The target is a phage gp6-like head-tail connector protein from Clostridiaceae, possibly a single domain of it: MLKELKQYLREDDNEDILKNLLENGKQYLNKLAGVELDYESNILAKTLLLDYCRYRYNNAIEYFLENFKEDILRLQLESAVMWSAKQKANNE

The starting binder is an antibody Fv: VH: EVQLQQSGTVLARPGASVKMSCKASGYTFTRYATHWVKQRPGQGLEWIGTIIPVFDFISYNQKFKGKAKLTAVTSASTAYMEVSSLTNEDSAVYYCTRKPLPDGRGGHYWGQGTSVTVSS VL: DVLMTQTPLSLPVSLGDQASISCRSSQSVVFTPDLILLEWYLQKPGQSPKLLIYKASNRASGVPDRFSGSGSGTDFTLKISRVEAEDLGVYYCFQPLGQYTFGGGTKLEIK

Modelled complex:
Amino acid sequence: MLKELKQYLREDDNEDILKNLLENGKQYLNKLAGVELDYESNILAKTLLLDYCRYRYNNAIEYFLENFKEDILRLQLESAVMWSAKQKANNE
Amino acid sequence: EVQLQQSGTVLARPGASVKMSCKASGYTFTRYATHWVKQRPGQGLEWIGTIIPVFDFISYNQKFKGKAKLTAVTSASTAYMEVSSLTNEDSAVYYCTRKPLPDGRGGHYWGQGTSVTVSS
Amino acid sequence: DVLMTQTPLSLPVSLGDQASISCRSSQSVVFTPDLILLEWYLQKPGQSPKLLIYKASNRASGVPDRFSGSGSGTDFTLKISRVEAEDLGVYYCFQPLGQYTFGGGTKLEIK
């Protein structure tokens, strides 16, 4: 994730800042989805994380929710479906 | 109804600090940016900083870093700003304002302002 | 920091005139093609500022259609097609990208 974020933001020198952006973004998106997301395999989650970091990095984070509302809703719906499937598997 | 109710007028001495409040009602406080703006008498507007609780986000105008400190108490739907090391340059009206997210439809809401006067 | 330069500082008009106010930013305020972070405010005496235009060209709710915003990149214009008495006051441009910055203001006043 850090290499991808460096490339996306064109920022090579501020790794601690970028690591904090990633950590904050993961915490936010995991809470929003209700599960711990796999940002390496879930392309929707990865894309949203990178854009979250871009918006926060550019002091534009107040626009994130509206600009990505459809993707956020899809992430929440997909996460709810996966949670329900896990509950069924555990009970069986 | 959206309202931003700011704390009352402050008379302060040079070198002191002042902490002012901006109480929000009529909306989900944590989901919106609260901006703080300074206006000296007869002068223009200066952005001081922004706090967005849902994102755990605070940003300052570089001019006000170390001068202003933004906090929020989310359970009370209240934003605070503390201005330290007061000088005559800090005598101003201070506004809090809520800006809607990008479609502009929520309107922009401004508090009534808090007047701070620094006198020797 | 993004500097916002407004011209003119004072704009005397007669009622019914067209008015034009310029705002220039030291850097582009275009964050994405659909998100141009440029706003216009009017502050009447004794009042807090009120939003007129957001995203460079979109009128806020309740703003008359005689107000129009235009521009791109770094150069923006607010036009008032026919000035009315209620339009008098100080106009500010504002950019909320990076370090949020107001322009210095333009006082619209009667000749």

H: and L: mark heavy- and light-chain residues, numbered sequentially along each chain, and unprefixed residues belong to the target. All structures and binding effects here come from computation, not experiment. The starting design has no reliably modelled position on the target, so its contacts are unknown. Each step is compared with the best design so far.

Step 1. Is glycine in place of H:Ser59, in CDR-H2, likely to harm binding?

Result: Yes, it is likely harmful, and the starting design stays. Glycine gives up a hydroxyl and loosens the backbone, but neither version docks reliably enough to show why that matters.

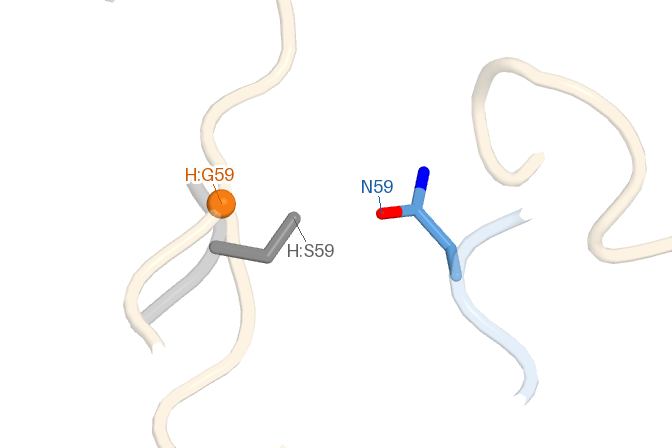
Glycine in place of H:Ser59 beside Asn59, with the old side chain gray, the new residue orange and the target blue. In every panel, a dashed line is a polar contact in that particular model; the discussion ignores those that don't recur across predictions.

Step 2. What is the expected outcome of asparagine in place of H:Phe55 (CDR-H2) together with glycine in place of H:Pro102 (CDR-H3)?

Result: Probably diminished binding, so both are dropped. The pair sheds an aromatic ring and a backbone restraint, and the placement remains uncertain.

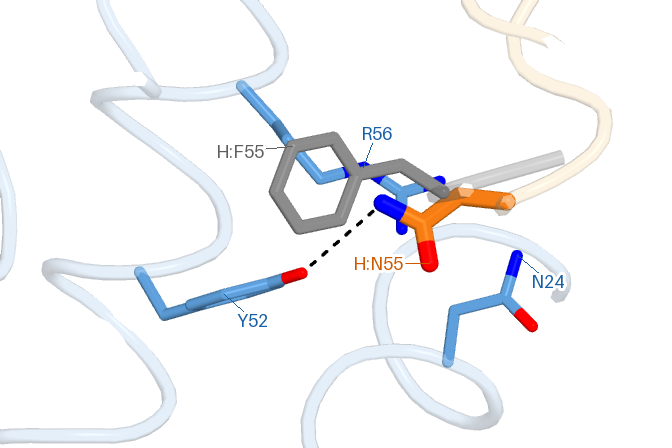
Asparagine in place of H:Phe55, with Asn24, Tyr52 and Arg56.

Step 3. What affinity change is expected from tyrosine in place of H:Lys99 (CDR-H3) and glutamine in place of L:Leu37 (CDR-L1)?

Result: A predicted decrease, and neither is kept. One edit removes a charge and the other adds polarity, with no dependable contacts to tell their effects apart.

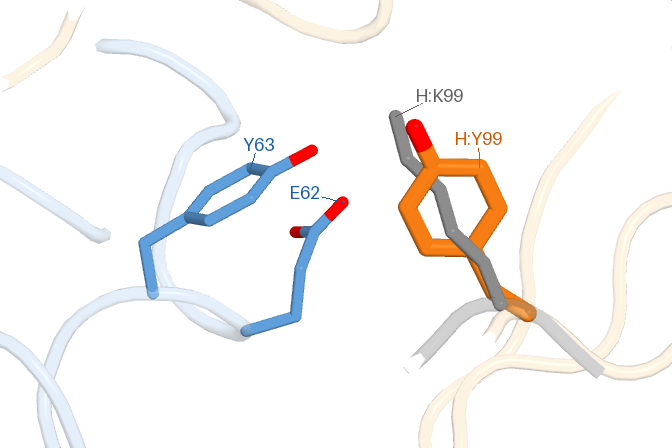
Tyrosine in place of H:Lys99, with Glu62 and Tyr63.

Step 4. How does predicted affinity respond to isoleucine in place of H:Asp103, in CDR-H3?

Result: Predicted affinity falls, so the aspartate stays. Trading an acid for a branched hydrocarbon leaves the antibody as unsettled as before.

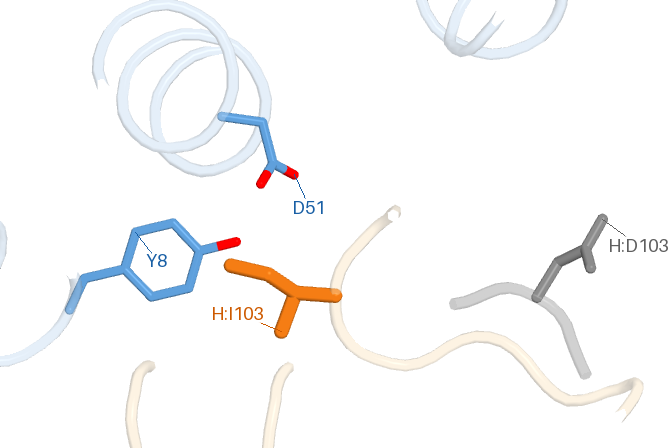
Isoleucine in place of H:Asp103, with Tyr8 and Asp51.

Step 5. Do phenylalanine in place of H:Ile52 and leucine in place of H:Phe57, both in CDR-H2, raise predicted binding?

Result: They don't; they lower it and are discarded. The loop gains a ring at one position and loses one at another, still without a trustworthy docking.

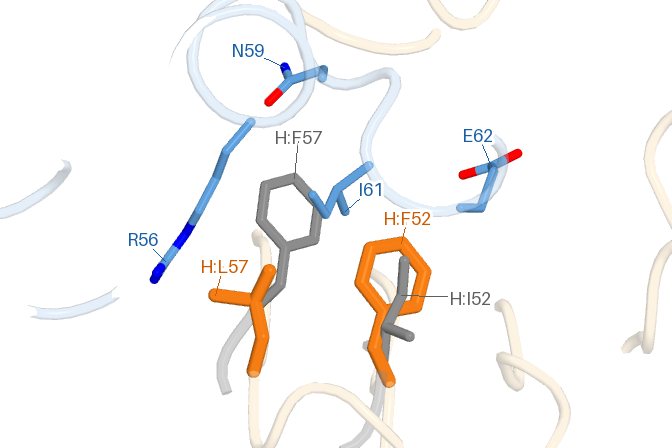
Phenylalanine in place of H:Ile52 and leucine in place of H:Phe57, with Arg56, Asn59, Ile61 and Glu62.

Step 6. Is phenylalanine in place of L:Tyr100, in CDR-L3, likely to harm binding?

Result: Yes, it is likely harmful, and tyrosine stays. Only the hydroxyl is removed, which suggests that it matters, although no partner for it can be identified in these models.

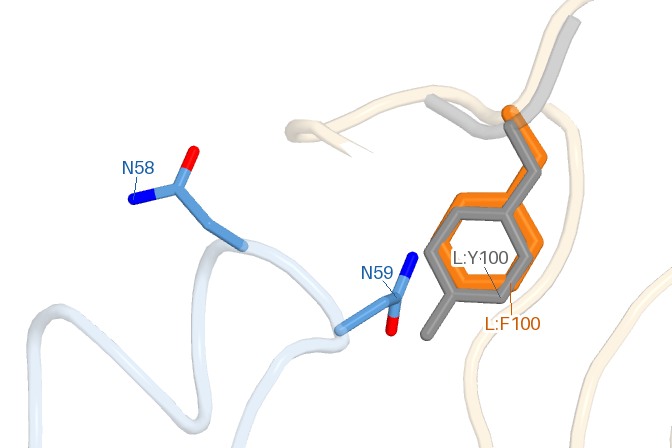
Phenylalanine in place of L:Tyr100, with Asn58 and Asn59.

Step 7. What is the expected outcome of asparagine in place of L:Phe31, in CDR-L1?

Result: Probably unchanged binding. A small amide does about as well as the ring in this poorly placed antibody, and the starting design remains the best so far.

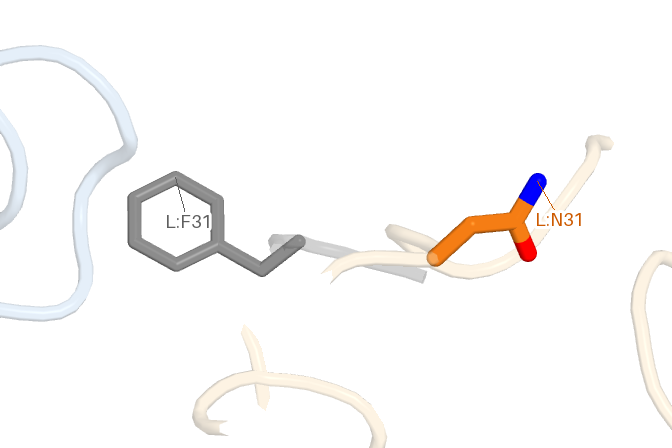
Asparagine in place of L:Phe31, with no target residue near enough to draw.

Step 8. What affinity change is expected from histidine in place of H:Phe57 and glutamate in place of L:Phe31?

Result: A predicted decrease, so both phenylalanines stay. Two hydrophobic rings give way to polar groups, but the docking is too uncertain to blame either edit.

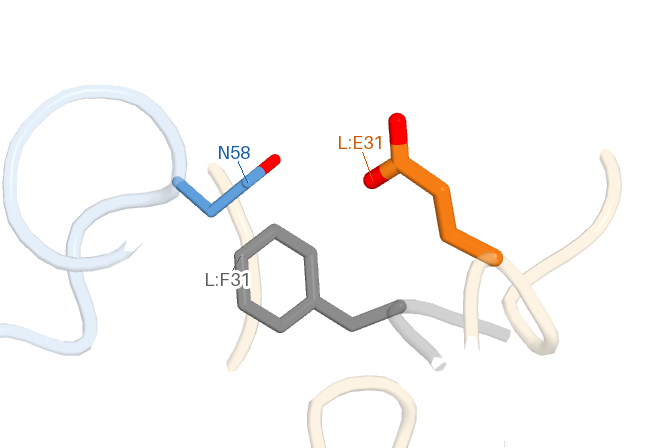
Glutamate in place of L:Phe31, with Asn58.

Step 9. How does predicted affinity respond to tryptophan in place of H:Val54 (CDR-H2) and leucine in place of H:Lys99?

Result: Predicted affinity falls, and the pair is set aside. The added hydrophobic bulk produces no well-defined interface.

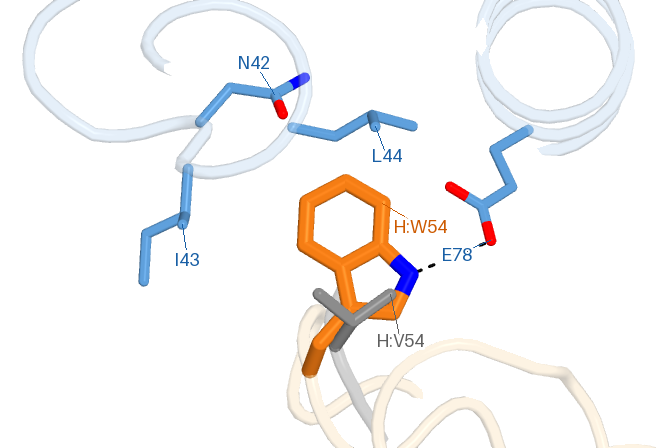
Tryptophan in place of H:Val54, with Asn42, Ile43, Leu44 and Glu78.

Step 10. Do glycine in place of H:Ala33 (CDR-H1) and threonine in place of L:Leu35 (CDR-L1) raise predicted binding?

Result: They do, by a large margin, and this becomes the best design so far. The antibody now takes up a definite position, with H:Gly33 just brushing Glu62 and L:Thr35 grazing Asn67. Such light contacts hardly explain the gain. Both residues are smaller than those they replace, so they may let the surrounding loops seat, though their contributions cannot be separated.

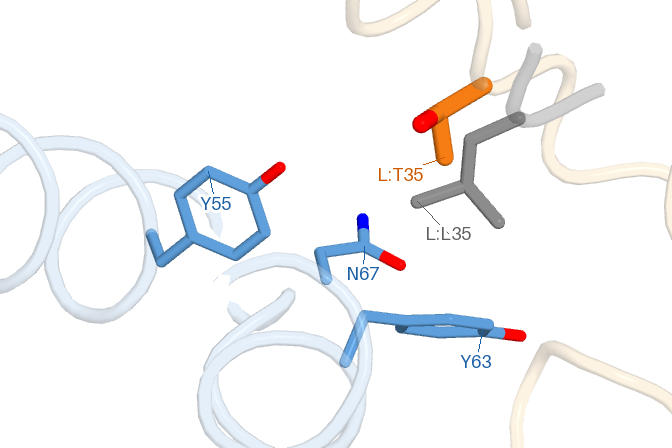
Threonine in place of L:Leu35, with Tyr55, Tyr63 and Asn67.

Step 11. Are methionine in place of H:Phe55 and glutamine in place of L:Leu97 (CDR-L3) likely to harm binding? The phenylalanine nestles among Tyr28, Tyr52, Ile61 and Leu65, with a backbone hydrogen bond to Arg56, while the leucine rests against Asn58.

Result: Yes, they are likely very harmful, and both are dropped. The defined docking disappears. A flexible methionine may fill that aromatic, hydrophobic patch less well than a flat ring, but the glutamine could also be responsible.

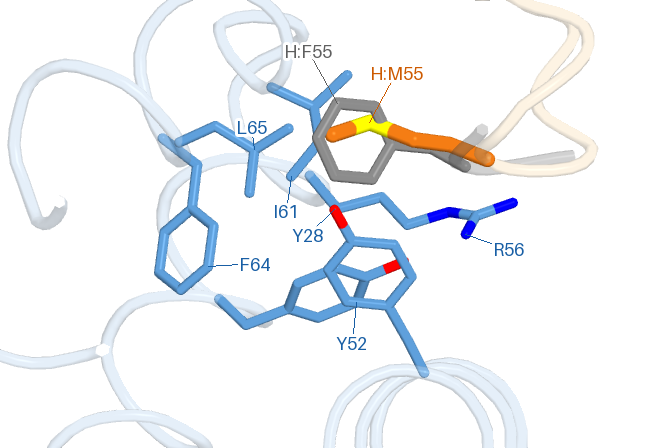
Methionine in place of H:Phe55, with Tyr28, Tyr52, Arg56, Ile61, Phe64 and Leu65.

Step 12. What is the expected outcome of leucine in place of L:Phe31, whose ring now lies against Arg54, Tyr55, Asn58 and Ala60?

Result: Probably unchanged binding, and phenylalanine stays. Leucine still meets Tyr55 and Ala60 and makes a backbone hydrogen bond with Arg54. Asparagine was also neutral here in the starting design, so a ring seems optional.

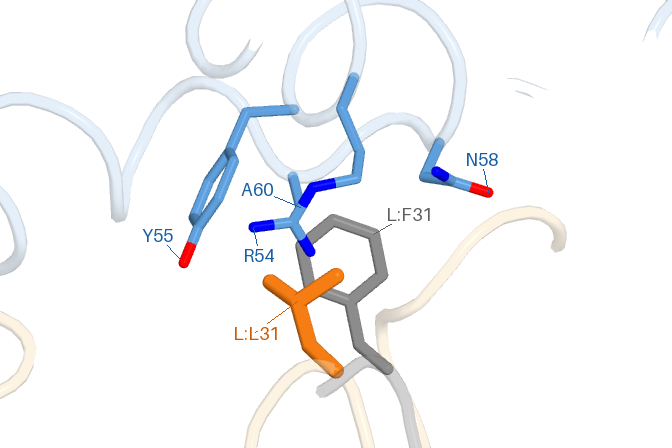
Leucine in place of L:Phe31, with Arg54, Tyr55, Asn58 and Ala60.

Step 13. What affinity change is expected from serine in place of H:Arg31, a CDR-H1 residue with no consistent hold on the target?

Result: None to speak of is predicted, so the edit is not adopted. Serine finds no lasting partner either, which probably explains why length and charge make so little difference.

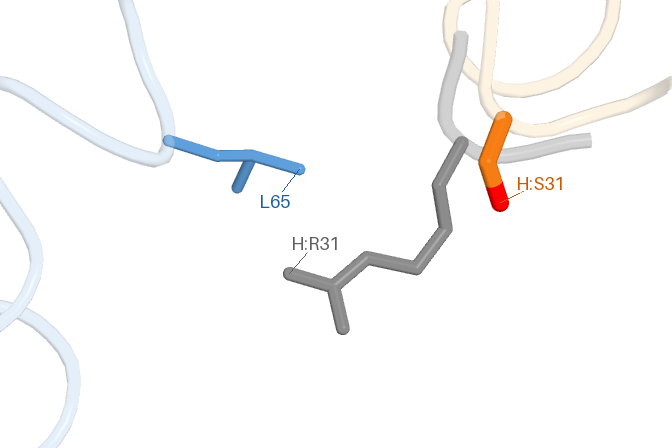
Serine in place of H:Arg31, with Leu65.

Step 14. How does predicted affinity respond to glutamate in place of H:Val54, which only skims Tyr28?

Result: Predicted affinity rises, and the edit is carried forward. Glutamate lies along Tyr28 and hydrogen-bonds to it, while elsewhere L:Lys55 loses contact with Tyr63. The likely benefit is a side chain that both reaches the ring and offers an acceptor to its hydroxyl. Neither valine nor the tryptophan tried within a pair in step 9 has such an acceptor.

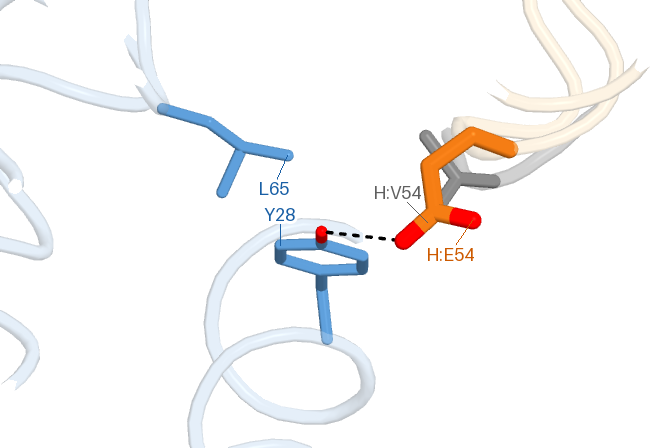
Glutamate in place of H:Val54, with Tyr28 and Leu65.

Step 15. Do valine in place of H:Ile52 and phenylalanine in place of L:Thr35 raise predicted binding? The isoleucine sits against Glu62, and the threonine is at the fringe of Asn67.

Result: They do, and both join the best design so far. Valine keeps the Glu62 contact with less bulk, and phenylalanine leans on Tyr63. Ring-to-ring packing is a plausible contributor, though neither edit is tested alone. It also suggests that smallness at L:35 is not essential.

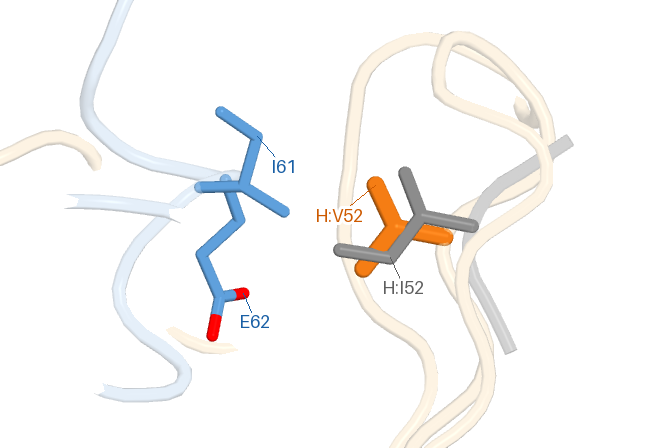
Valine in place of H:Ile52, with Ile61 and Glu62.

Step 16. Is serine in place of H:Arg31 likely to harm binding now that the arginine rests on Leu65?

Result: No, it is likely neutral, and arginine stays. The shorter serine loses Leu65 at no evident cost, so that contact probably contributes little.

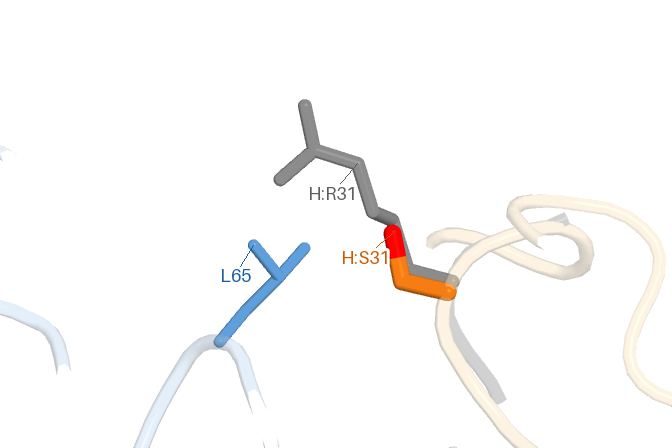
Serine in place of H:Arg31, with Leu65.

Step 17. What is the expected outcome of threonine in place of H:Phe57 and tyrosine in place of H:Pro102? The phenylalanine covers Arg56, Asn59 and Ile61, and the proline fits against Tyr63, Glu66 and Asn67.

Result: Probably diminished binding, so neither is kept. Threonine makes only glancing contact with Arg56 and Ile61, and tyrosine retains just Tyr63. H:Leu101 gains contact with Glu62 and Tyr63, and H:Asp103 with Glu66. However, H:Asp56 loses its backbone hydrogen bond with Arg56, and H:Arg105 loses its salt bridge to Glu66, along with an unfavorable closeness to Lys69. Thinner packing in CDR-H2 and a rearranged CDR-H3 could each account for the decline.

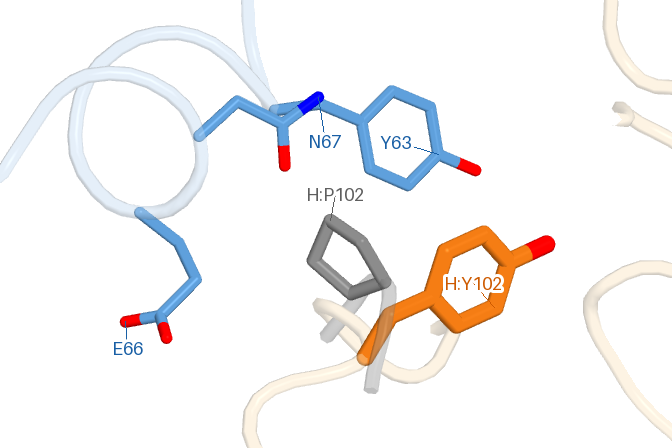
Tyrosine in place of H:Pro102, with Tyr63, Glu66 and Asn67.

Step 18. What affinity change is expected from serine in place of H:Pro102 and glycine in place of L:Pro96 (CDR-L3)? The heavy-chain proline contacts Tyr63, Glu66 and Asn67, while the light-chain one grazes Tyr63.

Result: A predicted increase, and both are kept. H:Ser102 hydrogen-bonds to Asn67, L:Gly96 lightly meets Asn58, and L:Tyr100 gains packing against Asn59. A compact hydroxyl may suit the Asn67 amide, and removing the prolines may let both loops adjust, but the credit belongs to the pair.

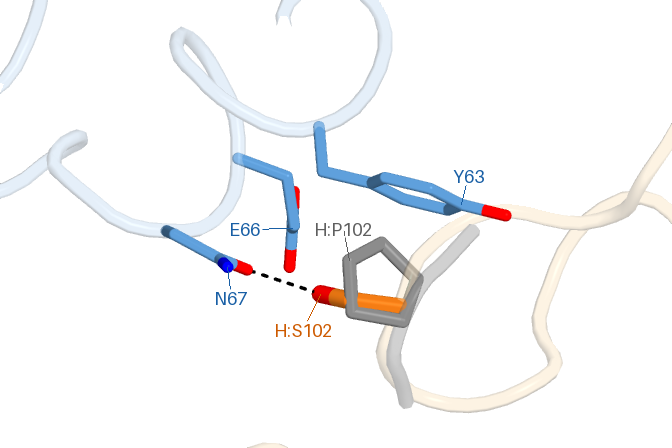
Serine in place of H:Pro102, with Tyr63, Glu66 and Asn67.

This design is the best overall, with a confidently modelled interface and far better predicted binding than the start. It carries H:Gly33, H:Val52, H:Glu54, H:Ser102, L:Phe35 and L:Gly96: VH: EVQLQQSGTVLARPGASVKMSCKASGYTFTRYGTHWVKQRPGQGLEWIGTIVPEFDFISYNQKFKGKAKLTAVTSASTAYMEVSSLTNEDSAVYYCTRKPLSDGRGGHYWGQGTSVTVSS VL: DVLMTQTPLSLPVSLGDQASISCRSSQSVVFTPDFILLEWYLQKPGQSPKLLIYKASNRASGVPDRFSGSGSGTDFTLKISRVEAEDLGVYYCFQGLGQYTFGGGTKLEIK

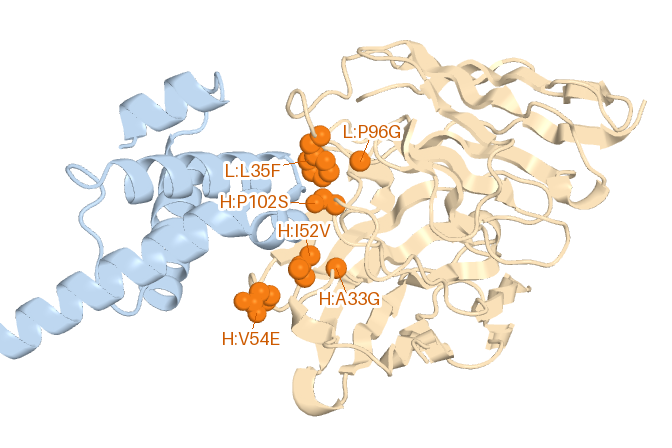
The final complex, with the target pale blue, the binder pale orange and side chains that differ from the start as orange spheres.

The predictions favor a binder that covers the largely helical surface from Tyr52 to Lys69, together with Tyr28. CDR-H2 supplies much of the hydrophobic contact. H:Phe55 sits among Tyr28, Tyr52, Ile61, Phe64 and Leu65, and H:Phe57 lies over Arg56, Asn59 and Ile61. Aromatic rings appear to suit both positions, although their replacements were always paired with other edits. In the light chain, L:Phe35 meets Tyr63 and L:Leu97 meets Asn58.

Around that packing, the models favor well-placed hydrogen-bonding groups. The clearest case is an acceptor at H:54 for Tyr28. Hydroxyls at H:Ser59 and L:Tyr100 engage the loop residue Asn59, the latter through the target's backbone, and removing either lowered predicted binding in the starting design. H:Ser102 bonds to Asn67, H:His35 to Glu62, and H:Arg105 forms a salt bridge with Glu66. Backbone bonds tie H:Phe55 and H:Asp56 to Arg56, and L:Gly98 to Asn58 and Asn59. Compact residues at H:33, H:52 and L:96 belong to favorable pairs, while H:31 tolerates serine and L:31 tolerates leucine.

The predictions argue against stripping the CDR-H2 rings or the hydroxyls facing Asn59 and, more tentatively, against large aromatics at H:52, H:54 and H:102 or replacing H:Lys99. Like charges remain close between H:Asp103 and Glu66 and between H:Arg105 and Lys69. Removing such a charge is not automatically helpful, since isoleucine at H:103 lowered predicted binding in the starting design.